# Designing a minibinder for a VPLPA-CTERM domain protein

A tyrosine on a loop marks this binding site, along with acidic loop residues and a stretch of strands bearing aromatic side chains. The target is a VPLPA-CTERM protein sorting domain-containing protein from Pseudooceanicola nitratireducens, and the binder is a helical minibinder of 67 residues. All structures and binding effects here are computed, not measured.

Target sequence: MTRFFLTAAVAVTLSATSSLAATRLNDGGFHVINGPSDTLEVTSDTDVQVTGRANISTPATSDVRTYEGISINGGSLTVDGGRITGQSTTSSNSTGEEGIYGFRSEVTVTDGVIVGGSGTRGGADAMRLFQSTASISGGRFSGGDTVGSYGGDALSLLGGTTSITGGMFFAGSGNTVDGDALVVGLDAQLSISGGSFSATRGGSHALRTSGSSVLNLTGGSFYGAFDIKGTSIVNVFGTDLLYENDRLTGFLTNGNRISVSVDLANSAQLNLNPSLPAVPLPAGLPLMLAGLGSLAALRRRAKG

Starting binder: DTRQEVRRIVNRVKHNTDDDDPDQVVAAVREVVKKADEREKFEILYALSFYADDNPEAAAKLRAALQ

Predicted starting complex, target first:
Amino acid sequence: MTRFFLTAAVAVTLSATSSLAATRLNDGGFHVINGPSDTLEVTSDTDVQVTGRANISTPATSDVRTYEGISINGGSLTVDGGRITGQSTTSSNSTGEEGIYGFRSEVTVTDGVIVGGSGTRGGADAMRLFQSTASISGGRFSGGDTVGSYGGDALSLLGGTTSITGGMFFAGSGNTVDGDALVVGLDAQLSISGGSFSATRGGSHALRTSGSSVLNLTGGSFYGAFDIKGTSIVNVFGTDLLYENDRLTGFLTNGNRISVSVDLANSAQLNLNPSLPAVPLPAGLPLMLAGLGSLAALRRRAKG
Amino acid sequence: DTRQEVRRIVNRVKHNTDDDDPDQVVAAVREVVKKADEREKFEILYALSFYADDNPEAAAKLRAALQ
């Protein structure tokens, strides 16, 4: 199928053909994936939207070279449906591939199923983002399962800025240890006001923070322990919050009950209802949200 | 492929379950860093953030090698 220059080329870019290598999207344009597709490599400020009929995957392999479901480096990804699966491999002593791997990119997930691949030693994360900006309001994230040692994580956020208002995050199973539901590292800045984070096997965590990351927690349901390490800071907001005998209990601002074991390193911080600098909030926040929405719409029309 | 080598090292460092000699871990990571690309170096930095709690001297050597 020959691609058309603009809108028509986007509409037929991925005509349900499979290949043994990732499909590269690097034209700075806007692409919609709404059907079966090979894995994607997105670069060069290219924008991709994945919608409800998408099925982005490639078959399992015995090779050492494997492909993320979507690898994005310097671009924008919106997932509002469909299924994205990282490749599995039977190669010796291997880890599967992430469902989504992001690097210095913008990622928005409102819906969809994202699954990490399996290897003979480890499962991969459903989504792993480095130095990226993300907004997650829905979707189901499953870390890769493995008969090997380590299950994959549902979500890893490594630097950058992320907001989580919803979604379901399930750690993958491993023989020695499951993955974590949410891992936060490097200098990541994160707010959580909703979502469900599940990693109930001993040795696994619903939340694991490290590096110099900062988390502001106002909501969500957590099934599993917290592991707060490095010089990371976890700020928890709510009512009846109590940290005692290595347990955090109470109600988060959104009304969710929290009751989790916490492993808190001496160098890290867990703060309950800390004072934040007062910031006047004129119409700036609604205007900023309206501006972001208008910019997103304009970018789609200009690229489409 | 360098990618699977990096992943093996990251898992080894992140989970620290193999009880390897820290000096052997440092040497293995240094060899991989020579061929790692920018995103692979970030993967190694991520793993080191967990390794440092139990192996602060080895983690310091590795962080210096990544610069």

Each variant makes one swap in the running best, which is initially the starting binder.

1. What does Asn11→Gln do in the binder's first helix, where Asn11 hydrogen-bonds to target Thr95 and rests against Tyr150? Prediction: The variant is expected to bind more tightly and becomes the running best. Gln11 keeps both contacts and adds a hydrogen bond to target Arg121, which binder Arg8 now also touches. The extra methylene probably lets the amide reach both polar partners.

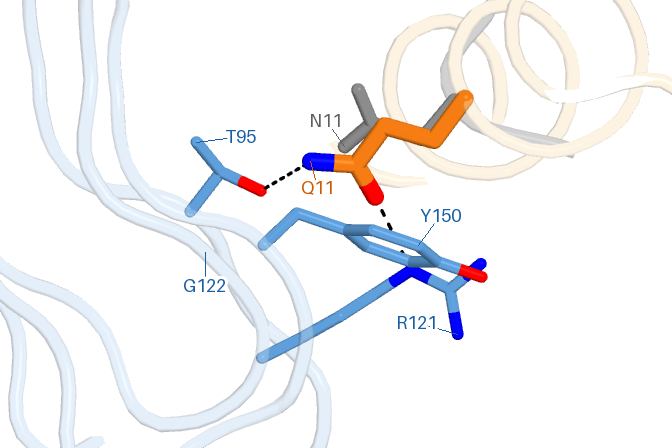
Asn11→Gln, with the old side chain gray, the new one orange, and target Thr95, Arg121 and Tyr150 blue. These views use one predicted model apiece and draw its polar contacts as dashes; only those that persist from model to model count as bonds in the text.

2. Binder Arg3, in helix 1, forms salt bridges with target Glu68 and Glu97 and a hydrogen bond to the Thr66 backbone. How does Arg3→Asp fare? Prediction: Computed affinity decreases sharply, so Arg3 stays. The binder shifts on the target, and Asp3 pairs with target Lys303 but lies close to Glu97. Replacing attraction with repulsion at this acidic patch is the likely cost.

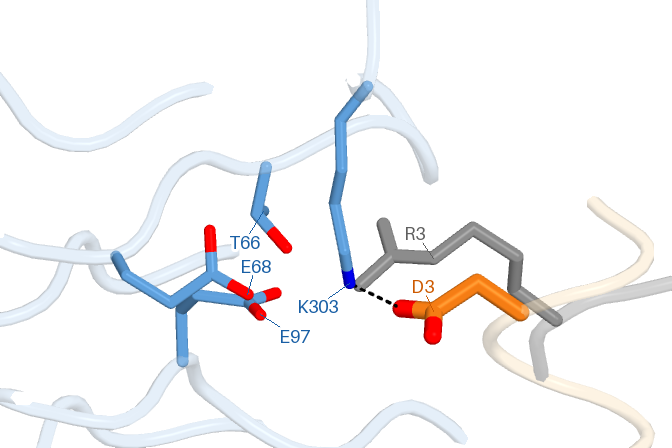
Arg3→Asp with target Thr66, Glu68, Glu97 and Lys303.

3. What follows from Gln4→Leu in helix 1, where the glutamine touches target Ser94 and hydrogen-bonds to the Thr95 backbone? Prediction: The variant is inferior by the score and is dropped. Leu4 meets target Val64 instead, while binder Arg7 loses its hold on Thr95 and binder Arg8 leaves Arg121. A leucine side chain cannot hydrogen-bond, which may loosen this polar network.

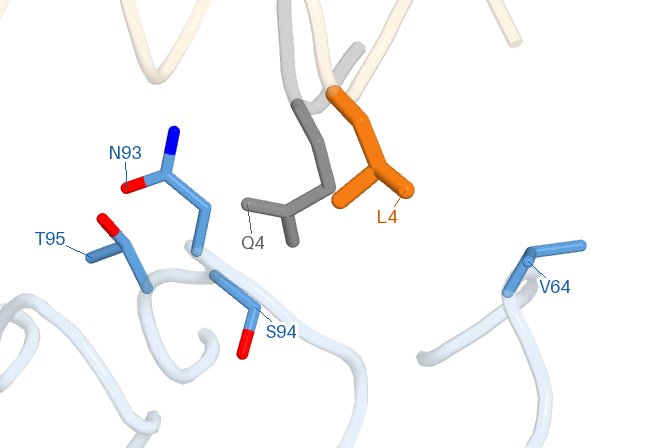
Gln4→Leu with target Val64, Ser94 and Thr95.

4. Binder Lys14, in helix 1, pairs with target Asp153 but sits near the positive Arg208. What does reversing its charge with Lys14→Asp do? Prediction: The swap is tolerated, with modelled binding about level, and the running best is unchanged. Asp14 forms a salt bridge with Arg208, while binder Phe50 and Asp53 lose contact with target Val183 and Lys229, respectively. Gains and losses may cancel.

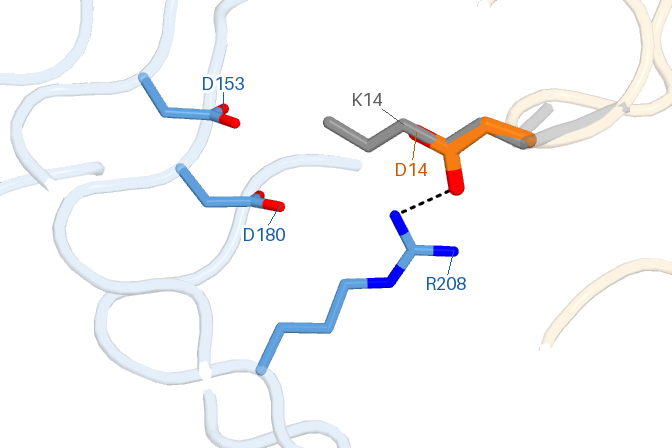
Lys14→Asp with target Asp153, Asp180 and Arg208.

5. In helix 3, binder Arg39 forms a salt bridge with target Glu68 and leans on Tyr101. What comes of Arg39→Glu? Prediction: This variant is expected to bind more weakly and is set aside. Glu39 hydrogen-bonds to target Asn73 and touches Phe103, which apparently does not make up for losing a positive charge beside Glu68.

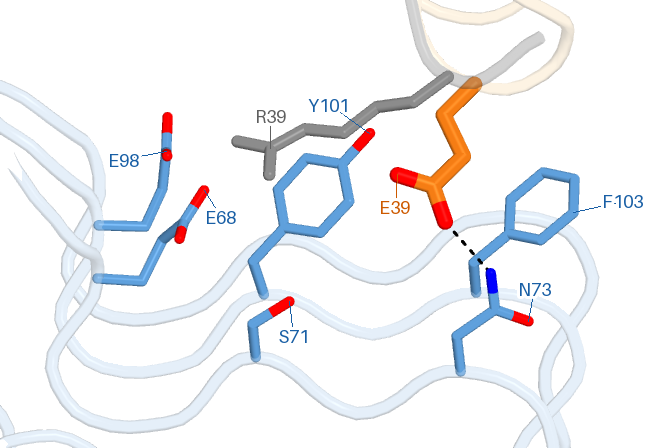
Arg39→Glu with target Glu68, Asn73, Tyr101 and Phe103.

6. How does Tyr46→Arg affect helix 3, where the tyrosine lies against target Phe130 and Leu158? Prediction: The swap is severely damaging to modelled binding, and Tyr46 remains. Arg46 hydrogen-bonds to target Ser156 and contacts Leu158, Val183 and Gly185, but it leaves Phe130 and approaches Arg128. A largely hydrophobic patch bordered by a positive charge probably suits a neutral ring much better.

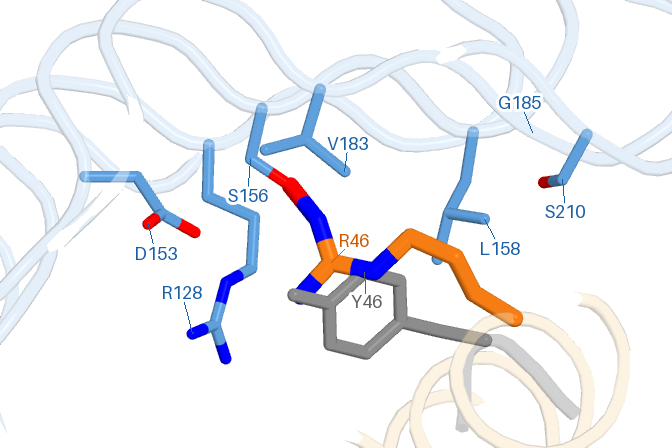
Tyr46→Arg with target Arg128, Ser156, Leu158 and Val183.

7. Binder Phe42, in helix 3, nestles against target Phe103 and Phe130. What happens with Phe42→His? Prediction: Computed affinity is essentially unchanged, and the swap is not kept. His42 retains only the Phe130 contact, while binder Arg39 gains a salt bridge to target Glu97. The smaller ring may be enough, or the new bridge may compensate.

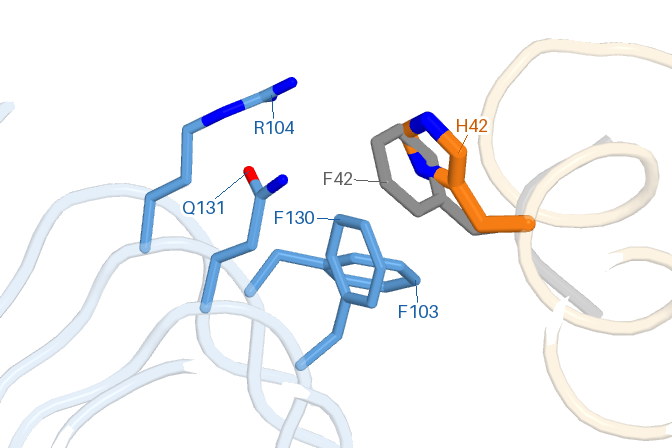
Phe42→His with target Phe103 and Phe130.

8. What is the effect of Ser49→Tyr in helix 3, where the serine hydrogen-bonds to target Ser210? Prediction: The variant is neither superior nor inferior by the score, so Ser49 stays. Tyr49 lies against target Leu186 and Gly211, seemingly an even trade of a hydrogen bond for packing.

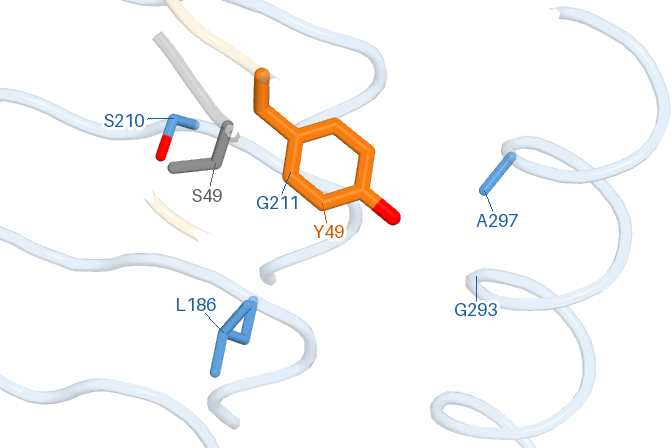
Ser49→Tyr with target Leu186, Ser210 and Gly211.

9. Binder Ala27, in helix 2, makes no lasting contact with the target. How does Ala27→Glu turn out? Prediction: The swap is expected to be tolerated, without a clear gain, and is not carried forward. Glu27 also has no consistent target partner, which probably explains the indifference.

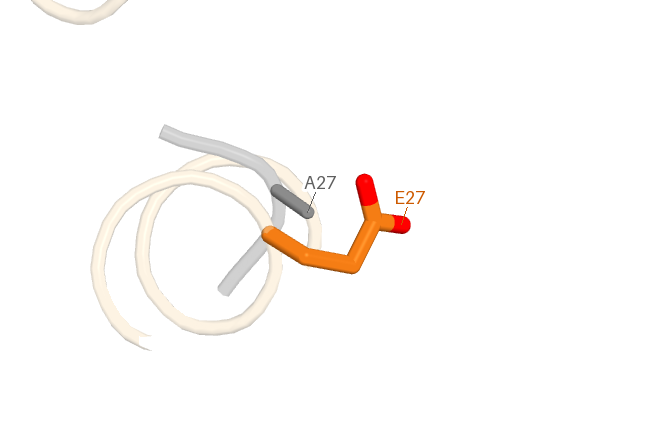
Ala27→Glu, with no target residue near enough to draw.

10. What does Arg39→Trp do in helix 3, given the arginine's salt bridge to target Glu68 and its contact with Tyr101? Prediction: Modelled affinity decreases, and Arg39 is retained. Trp39 touches target Asn73, Tyr101 and Phe103, while binder Glu38 loses its contact with Phe103. As with glutamate here, the missing positive charge seems to outweigh the new contacts.

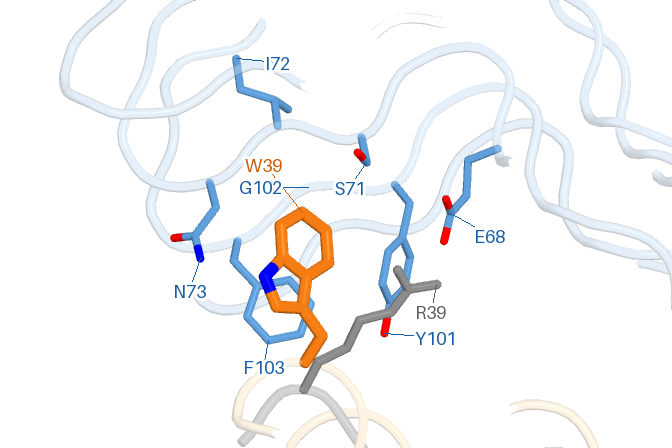
Arg39→Trp with target Glu68, Asn73, Tyr101 and Phe103.

11. Binder Arg8, in helix 1, hydrogen-bonds to the backbone of target Asn93 and lies alongside Arg121. What results from Arg8→Met? Prediction: The swap is damaging to computed binding and is discarded. Met8 touches target Asn93, Ser94 and Arg121, but the backbone bond is gone. So are the hydrogen bonds from binder Gln11 to Thr95 and Arg121 and from binder Arg7 to Thr95, suggesting that these polar contacts support one another.

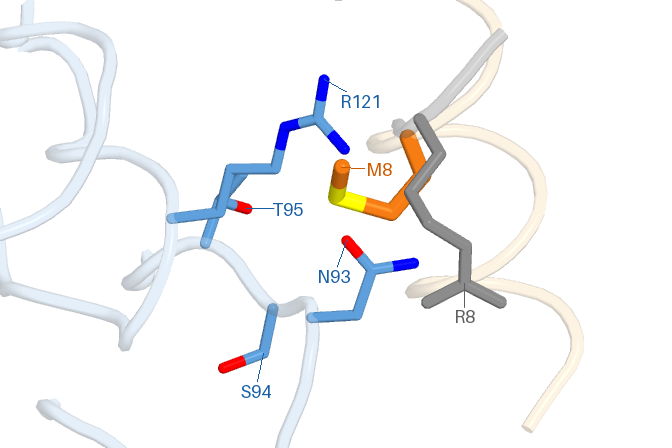
Arg8→Met with target Asn93, Ser94, Thr95 and Arg121.

12. How does His15→Tyr fare at the end of helix 1, where the histidine rests on target Tyr150? Prediction: The variant is superior by the score and becomes the running best. Tyr15 keeps the Tyr150 contact and also reaches target Val177. The longer aromatic side chain plausibly covers this surface better, even though binder Phe50 parts from target Val183, and binder Asp53 from Lys229 and Gly230.

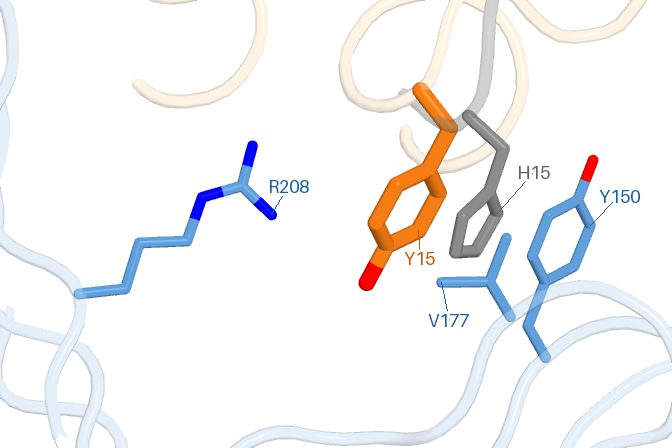
His15→Tyr with target Tyr150, Val177 and Arg208.

13. In helix 1, binder Lys14 still pairs with target Asp153 close to Arg208. What does Lys14→Glu bring? Prediction: Computed affinity increases, and the swap joins the running best. Glu14 gives up Asp153 but turns the repulsion from Arg208 into a salt bridge. Aspartate makes that bridge too, without benefit, so charge alone is not the explanation. Glutamate's reach may give better geometry, or the presence of Tyr15 may matter.

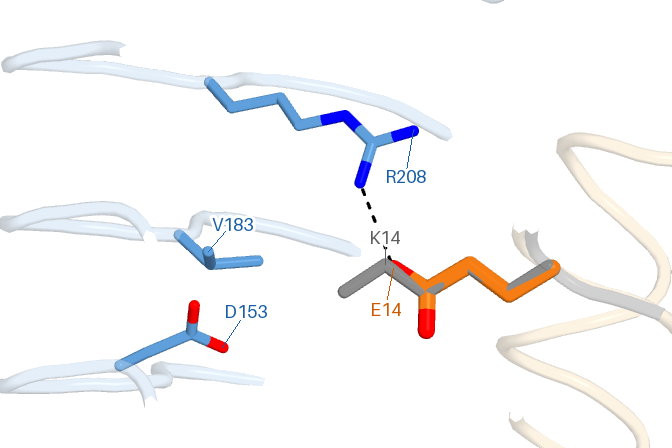
Lys14→Glu with target Asp153, Val183 and Arg208.

14. What happens with Tyr15→Trp in helix 1, where the tyrosine spans target Tyr150 and Val177? Prediction: The variant is expected to bind far more weakly, so Tyr15 stays. Trp15 touches only Tyr150. Binder Thr17 loses its hydrogen bond to that residue, and binder Arg8 leaves target Arg121. The bulky indole may disturb its neighbours, though the contacts do not fully explain so large a drop.

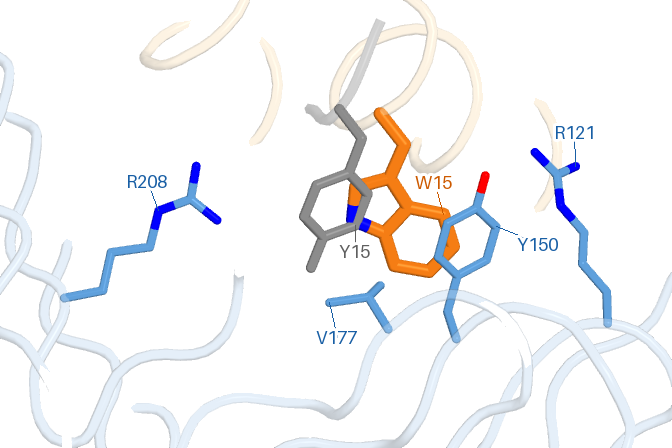
Tyr15→Trp with target Arg121, Tyr150 and Val177.

The overall best is variant 13, which carries Asn11→Gln, Lys14→Glu and His15→Tyr. It is predicted to bind much more tightly than the starting binder, and its interface is modelled with confidence.

Final binder: DTRQEVRRIVQRVEYNTDDDDPDQVVAAVREVVKKADEREKFEILYALSFYADDNPEAAAKLRAALQ

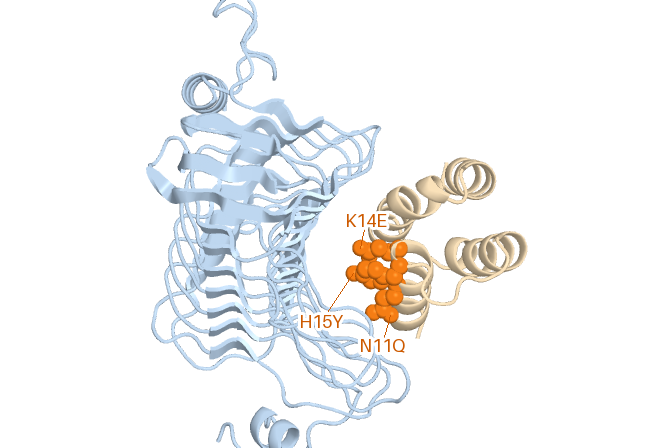
The final complex, with the target pale blue, the binder pale orange and the side chains that differ from the start as orange spheres.

On binder helix 1, the predictions favor matched charges and hydrogen bonds. Arg3 faces target Glu68 and Glu97, while Gln4, Arg7, Arg8 and Gln11 engage the target loops around Thr95 and Arg121. Position 14 does best with glutamate opposite target Arg208, and position 15 with tyrosine across target Tyr150 and Val177.

On helix 3, they favor arginine at 39, beside target Tyr101 and the acidic patch, and an aromatic ring at 46 over target Leu158. Position 42 accepts phenylalanine or histidine, and position 49 serine or tyrosine. The predictions argue against acidic side chains at 3 or 39, hydrophobic replacements at 4, 8 or 39, arginine at 46 and tryptophan at 15.